Tuning a nanobody against an ArsR family regulator

The target is a bacterial DNA-binding transcriptional regulator of the ArsR family. The site of interest spans helices, strands and the loops between them, and the binder is a 119-residue nanobody, a single antibody domain with three variable loops called CDR1, CDR2 and CDR3.

Target sequence: MEQKTAIEAFAALAQETRLGVFRLLVQAGPDGLTAGDIAAHIGVPASTLSHHLGILERAGLLRSWRVQRQIYYATDYEGTRRLLAFLMEDCCRGLPELCGTALSDLVACCPKPTVDA

Starting nanobody: EVQLVESGGGVVQPGGSLRLSCAASGSLSSLRIMFWYRQAAGIERELIATIFSSGRGIYVDSVKGRFTISRDNSENTMYLQMNSLRAEDTGLYYCAAVKSTDPDASRYWGQGTLVTVSS

Here is the predicted structure of the unmutated complex.
Amino acid sequence: MEQKTAIEAFAALAQETRLGVFRLLVQAGPDGLTAGDIAAHIGVPASTLSHHLGILERAGLLRSWRVQRQIYYATDYEGTRRLLAFLMEDCCRGLPELCGTALSDLVACCPKPTVDA
Amino acid sequence: EVQLVESGGGVVQPGGSLRLSCAASGSLSSLRIMFWYRQAAGIERELIATIFSSGRGIYVDSVKGRFTISRDNSENTMYLQMNSLRAEDTGLYYCAAVKSTDPDASRYWGQGTLVTVSS
């Protein structure tokens, strides 16, 4: 991920409504919600929301798909993963002491051995 | 075609509890997203809770911590457990659903069940 793209993604999240929308859609998962459903859960007018959804999608943080007159939104997990990976770049490549325990509590900074169930 | 029928509404005192049910005529497993809405007199229908195919529920702030949405695919039924009821929870409660993850704009609605919270 290029630095310019990362800056745009952070700028997209740096607003109260957009951050709330993003976190809501993380909770919603891949099924997604329409703009109307999102507006109802956030408590803002649907007209205000459409601008914010566009910003988040152009930044690669949401994805959308159309069904007739309705558009569904969900988190773009790959775009989100790439942003977090950009922030944590080189964290696990021989500098684990810089990661600290605080980062491990918030986001998986380094891949841990996964136990396949 | 899916038909949704709500039940379990009634009159309850403030602080009381009710459990609403939403029975589906088809298989509940074909319904990826299901919703509870409510409508107080003179107000537009408002979304209050959503449940996804994973079983994860999300809520508007006014009901968070008091209401729990759940689904039981074996009984073809979605539920809304309502605790610590308040006068402002009075209204007509509707369930709604969307078929499968293939995005389909069609939303199926029930007819509603009345909840009255009064002393």

Every structure and binding effect described here is predicted by a model, and none has been measured in an experiment. Residues are numbered sequentially along each chain, without an antibody numbering scheme.

On the target, the helical part of the site presents Leu24, Gln27, Ala28, Asp37, Ala40 and His41, with a loop running from Pro30 to Leu33 in between. The strands contribute Arg66, Val67, Gln70 and Tyr72, and Gln68 sits in the loop that joins them. Each design below makes one substitution in the current lead, meaning the best nanobody so far, and is compared with it. The starting nanobody is the first lead.

1. Ser53Ile, in CDR2, makes the nanobody less likely to bind, by the model. The serine forms a hydrogen bond with the target's Asp31, and with isoleucine there the model cannot place the nanobody reliably. A small hydroxyl group suits an acidic neighbor, so the likely cost is trading it for a bulky side chain that has no hydrogen bond to offer.

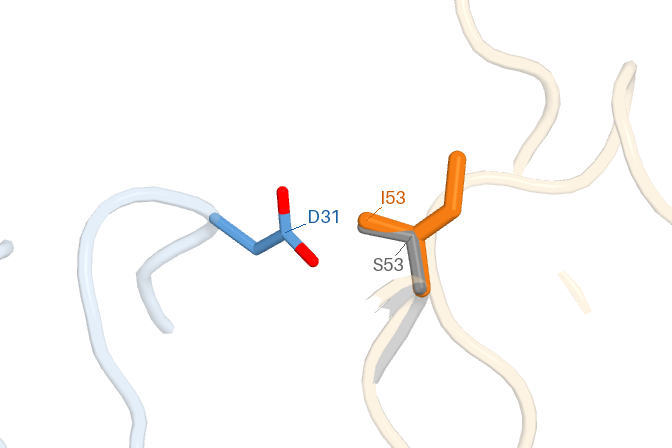
Ser53Ile is laid onto the earlier design's pose beside target Asp31, with the old side chain in gray, the new one in orange and the target in blue. The close-ups each come from a single predicted structure, whose polar contacts are dashed; the text follows the consensus of the predictions, so the two can differ.

2. With Arg107Gln in CDR3, the model rates binding as less likely. Arg107 makes a salt bridge with the target's Asp37, while the variant has no dependable predicted arrangement. Glutamine is polar but shorter and uncharged, which points to the missing charge pair as the cause.

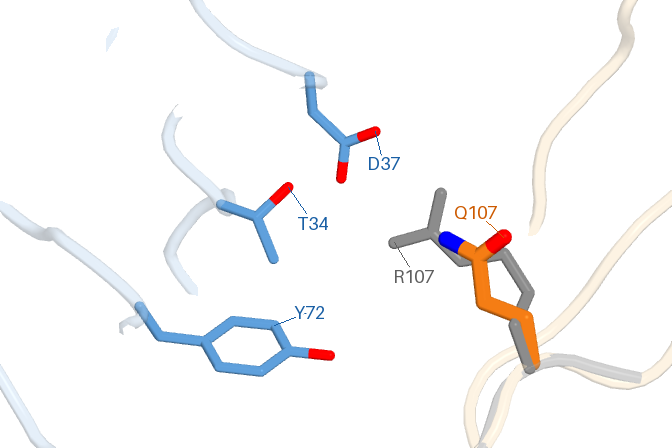
Arg107Gln is overlaid on the earlier design's pose, with target Thr34, Asp37 and Tyr72.

3. Thr50Ile changes CDR2 and lowers the predicted likelihood of binding. Thr50 is hydrogen-bonded to the target's His41, and how the variant would sit is uncertain. Isoleucine branches as threonine does, but it is larger and lacks the hydroxyl, so it probably fits poorly against the histidine.

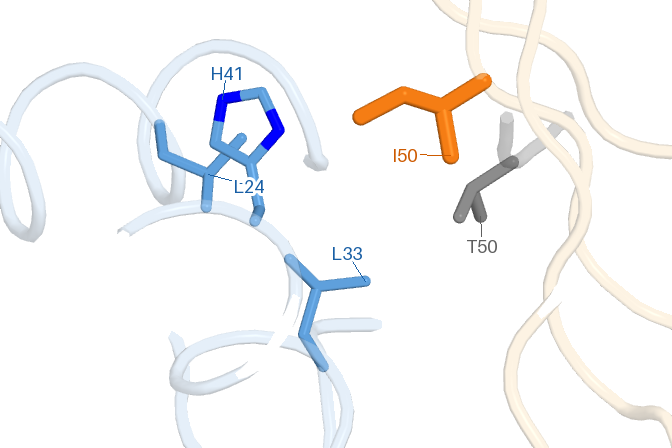
Thr50Ile is shown with target Leu24, Leu33 and His41.

4. The design carrying Ile58Thr, also in CDR2, is less likely to bind according to the model. Ile58 rests against Leu24, Gln27 and His41 on the target's helices. The variant gives no trustworthy complex to inspect, but a smaller, more polar threonine would be expected to cover this patch less well.

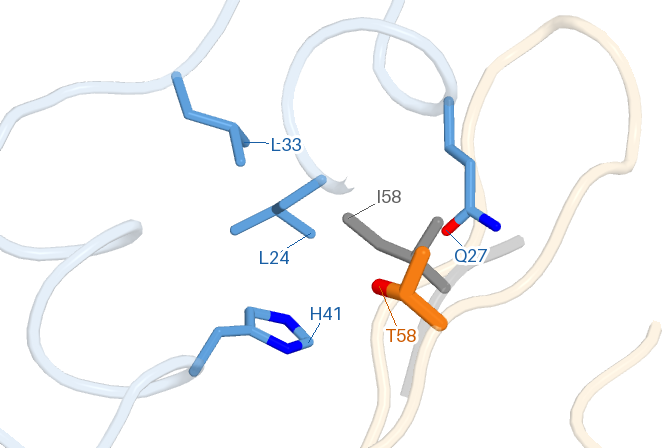
Ile58Thr appears among target Leu24, Gln27, Leu33 and His41.

5. Asp104Phe puts an aromatic ring into CDR3, and predicted binding becomes less likely. The aspartate only grazes the target's Val67, yet with phenylalanine the model settles on no clear placement. So faint a contact does not explain the result, though a large hydrophobic ring may disturb the loop.

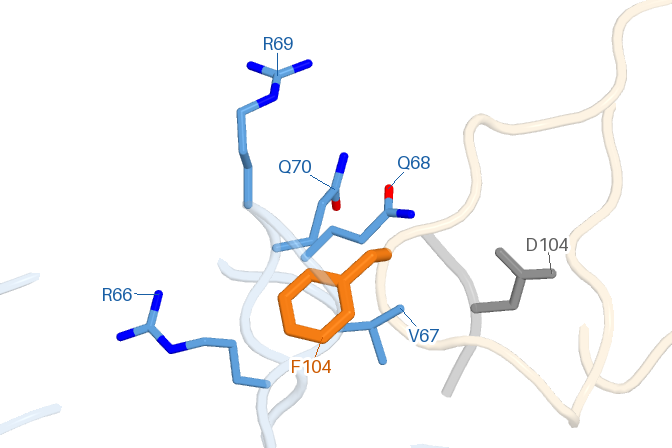
Asp104Phe is laid onto the earlier design's pose next to target residues Arg66 through Gln70.

6. Asp104Glu, at the same position, leaves the nanobody about as likely to bind as the current lead, by the model. Glutamate keeps the negative charge and reaches the target's Gln68, where aspartate merely brushed Val67. Meanwhile the nanobody's Phe35 loses contact with target Asp37. The gain and loss may offset each other, and the substitution is not kept.

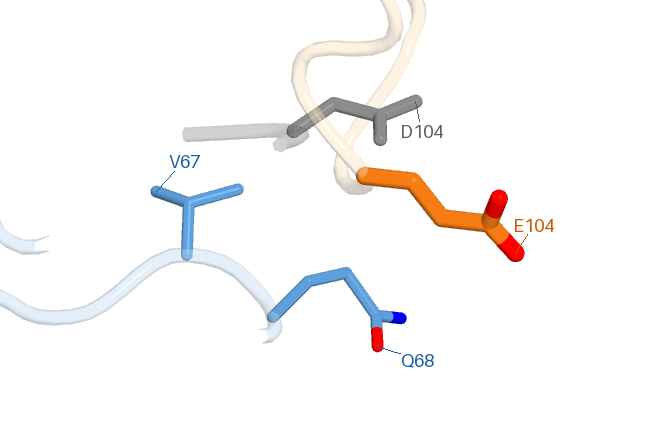
Asp104Glu is shown with target Val67 and Gln68.

7. Ser100Ala, in CDR3, makes binding far more likely in the model. Neither the serine nor the alanine holds a steady contact with the target here, so the contacts do not account for the gain. One possibility is that removing the hydroxyl favors a loop shape that suits the site. This design becomes the current lead, and Ala100 is carried forward.

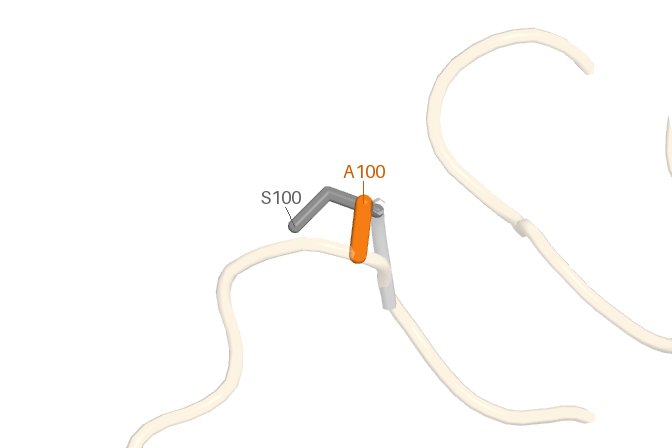
Ser100Ala is shown with no target residue close enough to be drawn.

8. Thr50Ile, now made alongside Ala100, yields a design that the model finds far less likely to bind. Once again a residue hydrogen-bonded to the target's His41 is replaced, and the nanobody's position becomes uncertain. Seeing this in two backgrounds strengthens the inference that the threonine itself matters.

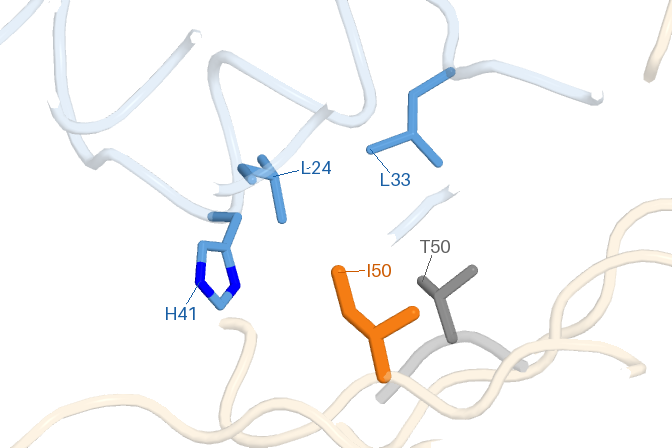
Thr50Ile is drawn near target Leu24, Leu33 and His41.

9. After Arg56Asn in CDR2, the nanobody is more likely to bind, by the model. Arginine lies against the target's Gln27, whereas asparagine forms a hydrogen bond with that residue's backbone. The nanobody's Phe52 also gains contact with Gln27. A short amide seems to suit this spot better than a long, flexible, charged side chain. Asn56 joins Ala100 in the current lead.

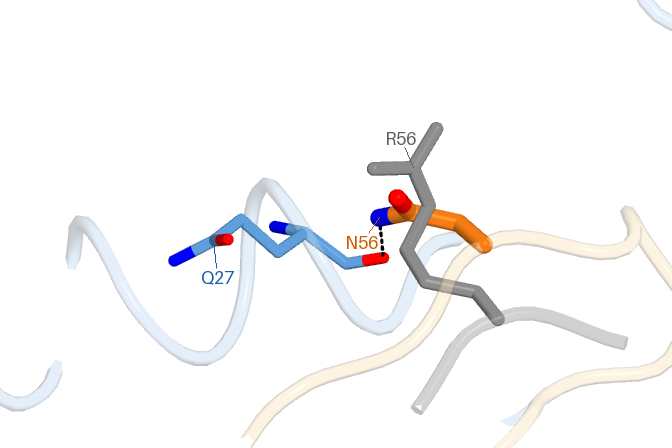
Arg56Asn is shown beside target Gln27.

10. Pro103Asp, in CDR3, raises the predicted likelihood of binding. The proline's backbone is hydrogen-bonded to the target's Gln68. The aspartate hardly reaches Gln68, but the backbone of its neighbor Asp102 takes up a bond to it. Elsewhere, nanobody Ala100 meets target Tyr72 and nanobody Phe35 meets target Asp37, while Ala105 leaves target Val67. Removing proline's rigid ring plausibly lets the loop settle differently against the site. The current lead now carries Asp103 as well.

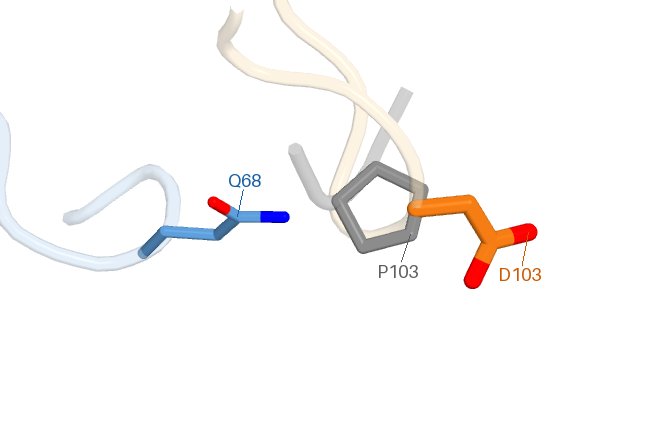
Pro103Asp is shown beside target Gln68.

11. Tyr59Phe, in CDR2, makes little difference to how likely the model thinks binding is. Both rings just skim the target's His41, and the nanobody's Arg32 picks up some close contact with target Asp31. The tyrosine hydroxyl appears to contribute little to the interface, and the current lead stays as it is.

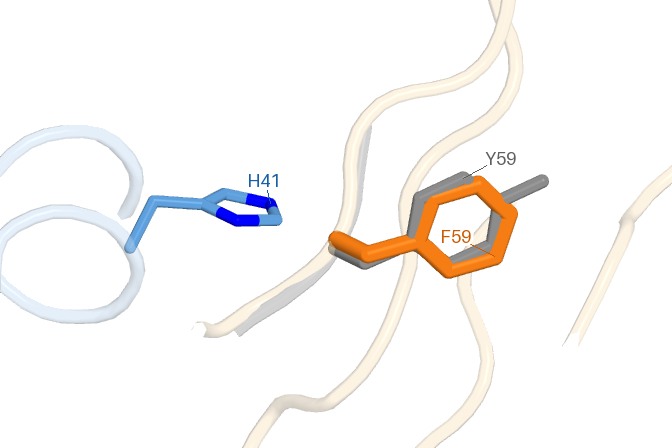
Tyr59Phe appears next to target His41.

12. With Ile33His in CDR1, the design is far less likely to bind, by the model. Ile33 sits against the target's Asp31, while histidine instead forms a hydrogen bond to the backbone of target Gly32. In CDR2, Phe52 loses its contact with Asp31, and Ser53 loses its backbone hydrogen bond to the same residue. The new bond seems to come at the expense of the wider fit around this target loop.

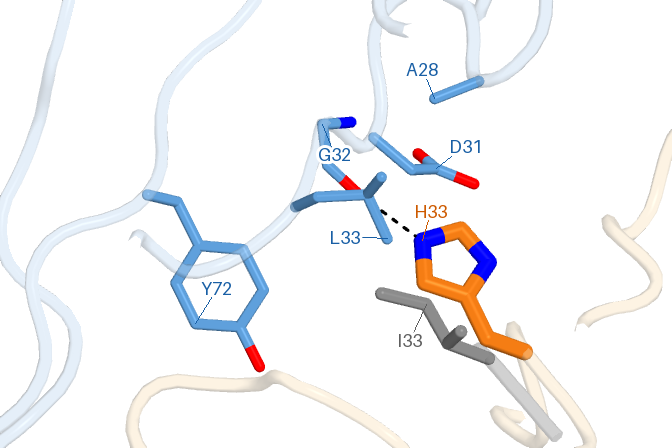
Ile33His is shown with target Ala28, Asp31, Gly32, Leu33 and Tyr72.

13. The model judges Thr50Val, in CDR2, far less likely to bind than the current lead. It finds no convincing way to dock the variant. Valine is nearly the same size and shape as threonine, with a methyl group in place of the hydroxyl. Taken with the isoleucine results, this suggests that losing the hydrogen bond to target His41 is damaging even without added bulk.

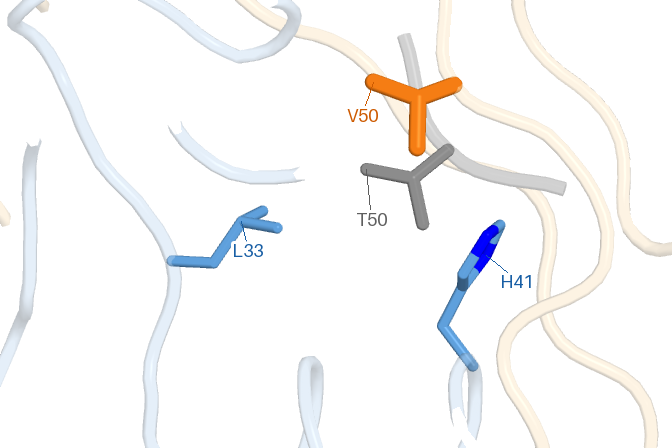
Thr50Val is drawn with target Leu33 and His41.

14. Ile33Tyr, in CDR1, sharply reduces the predicted likelihood of binding. Where isoleucine simply leans on the target's Asp31, tyrosine contacts Asp31, Gly32 and Tyr72 and hydrogen-bonds to the backbone of the first two. Nanobody Arg32 gains close contact with Asp31, and the backbone of Asp103 bonds to target Gln68. However, Asp31 loses its salt bridge with Arg32, its contact with Phe52 and its bond to the Ser53 backbone. Histidine caused those last two losses too, so a ring here probably displaces its neighbors, however well it engages the target itself.

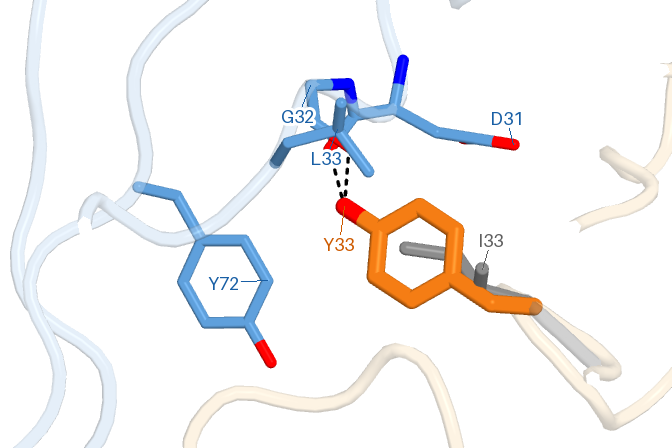
Ile33Tyr is shown with target Asp31, Gly32, Leu33 and Tyr72.

15. Ala105His, in CDR3, leaves the nanobody less likely to bind in the model's view. Alanine fits against the target's Gln68, while histidine makes only glancing contact with Val67 and Gln68. Nanobody Arg32 gains contact with target Asp31, but the interactions that arrived with Asp103 all disappear: Phe35 with target Asp37, Ala100 with target Tyr72 and Asp102 with target Gln68. The larger side chain may push CDR3 out of that arrangement.

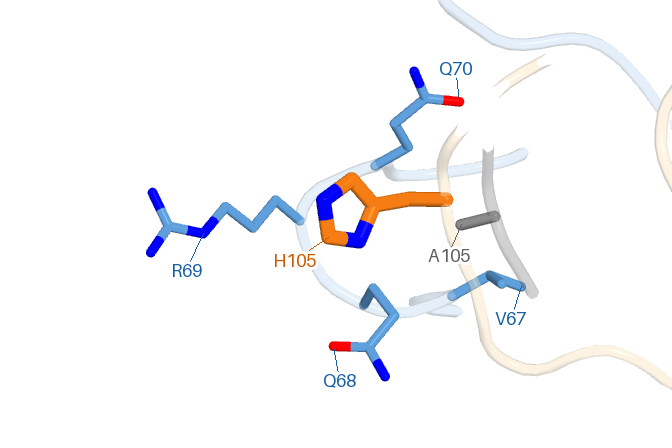
Ala105His appears beside target Val67, Gln68, Arg69 and Gln70.

16. Binding is predicted to be about equally likely with Arg32Lys in CDR1. Arginine's salt bridge to the target's Asp31 gives way to a plain contact from lysine, and nanobody Phe52 loses touch with target Gln27. Keeping a positive charge near the aspartate may be enough, even without the same pairing geometry. The current lead retains arginine.

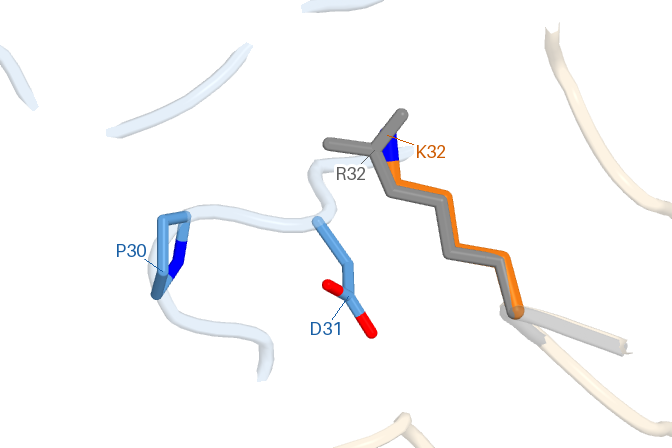
Arg32Lys is shown with target Pro30 and Asp31.

17. Ala105Val, in CDR3, gives a design far less likely to bind, by the model. Valine contacts the target's Val67 in place of Gln68, and nanobody Phe52 loses its contact with target Gln27. These modest shifts do not fully explain so large a drop. Since histidine also fares worse than alanine, the position may have room only for a small side chain.

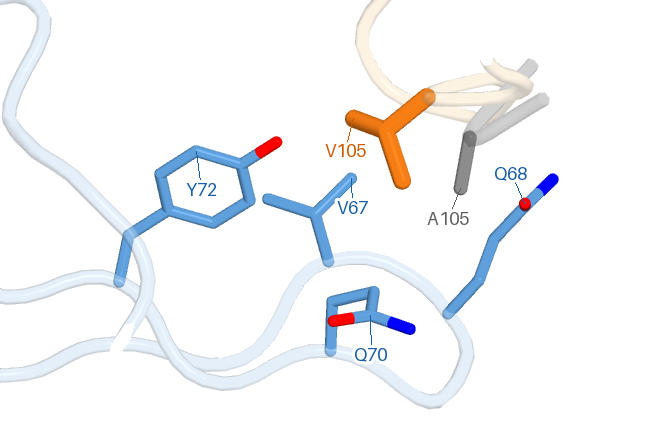
Ala105Val is drawn among target Val67, Gln68, Gln70 and Tyr72.

18. For Arg107His, in CDR3, the model makes binding less likely. The salt bridge to the target's Asp37 is gone, and histidine is left in marginal contact with target Gln70. Histidine is shorter than arginine and mostly uncharged at neutral pH. As with glutamine, the likely problem is too little reach and charge to pair with the aspartate.

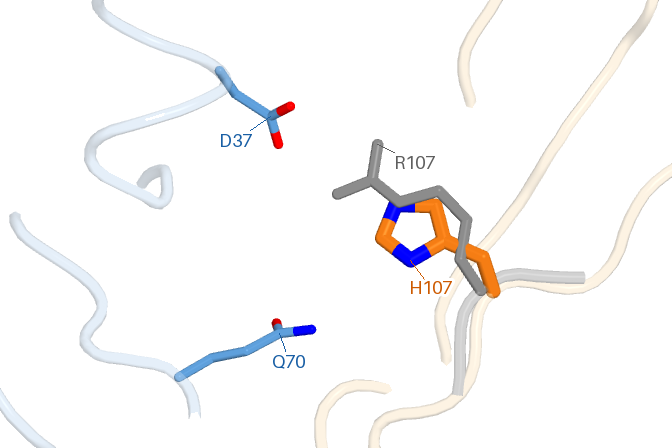
Arg107His is shown with target Asp37 and Gln70.

19. Asp104Glu, this time in a CDR3 that carries Ala100 and Asp103, is predicted to be less likely to bind. Either acid only brushes the target's Gln68. Nanobody Arg32 gains contact with target Asp31, but Phe35 parts from target Asp37 and Ala100 from target Tyr72. The same substitution was neutral in design 6, where it made fuller contact with Gln68, so its effect appears to depend on the surrounding loop.

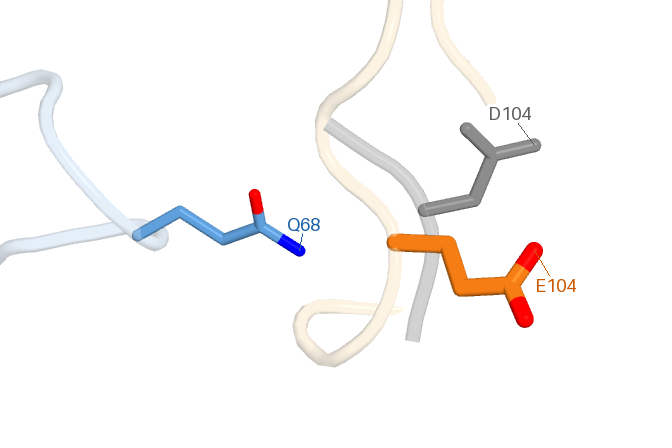
Asp104Glu is shown beside target Gln68.

The best of the series is design 10, which combines Arg56Asn, Ser100Ala and Pro103Asp. By the model, it is far more likely to bind than the starting nanobody, and its interface is predicted with confidence.

Final nanobody: EVQLVESGGGVVQPGGSLRLSCAASGSLSSLRIMFWYRQAAGIERELIATIFSSGNGIYVDSVKGRFTISRDNSENTMYLQMNSLRAEDTGLYYCAAVKATDDDASRYWGQGTLVTVSS

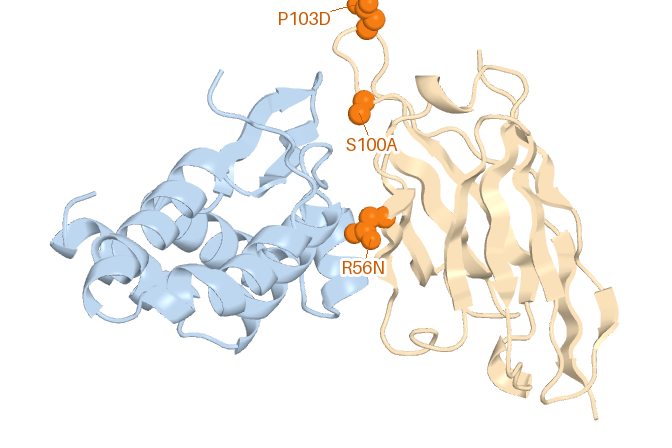
The whole final complex is shown with the target in pale blue, the nanobody in pale orange and the side chains that differ from the start as orange spheres.

Against this target's helices, the predictions favor well-placed polar groups surrounded by hydrophobic contact. The nanobody's Thr50 supplies a hydroxyl for target His41, Asn56 a short amide for the backbone of Gln27, and Arg107 a long, positive side chain for Asp37. Hydrophobic Ile58 covers target Leu24, Gln27 and His41. The nanobody's Phe35, Leu47, Phe52 and Val60 also line the interface, although no substitution tests them.

Around the target's Asp31, the model prefers a small hydrogen-bonding serine at nanobody position 53 and an aliphatic isoleucine at 33, and it accepts either arginine or lysine at 32. Near target Gln68 and Tyr72, it favors a CDR3 with alanine at 100 and 105 and aspartate at 103 and 104, probably for the loop shape they allow.

The predictions argue against hydrophobic replacements at 50 and 53, a smaller polar residue at 58, rings at 33, added bulk at 104 or 105, and loss of the charge at 107. They favor keeping the shared hold on the target's Asp31, Asp37 and His41 over giving any single side chain more contacts.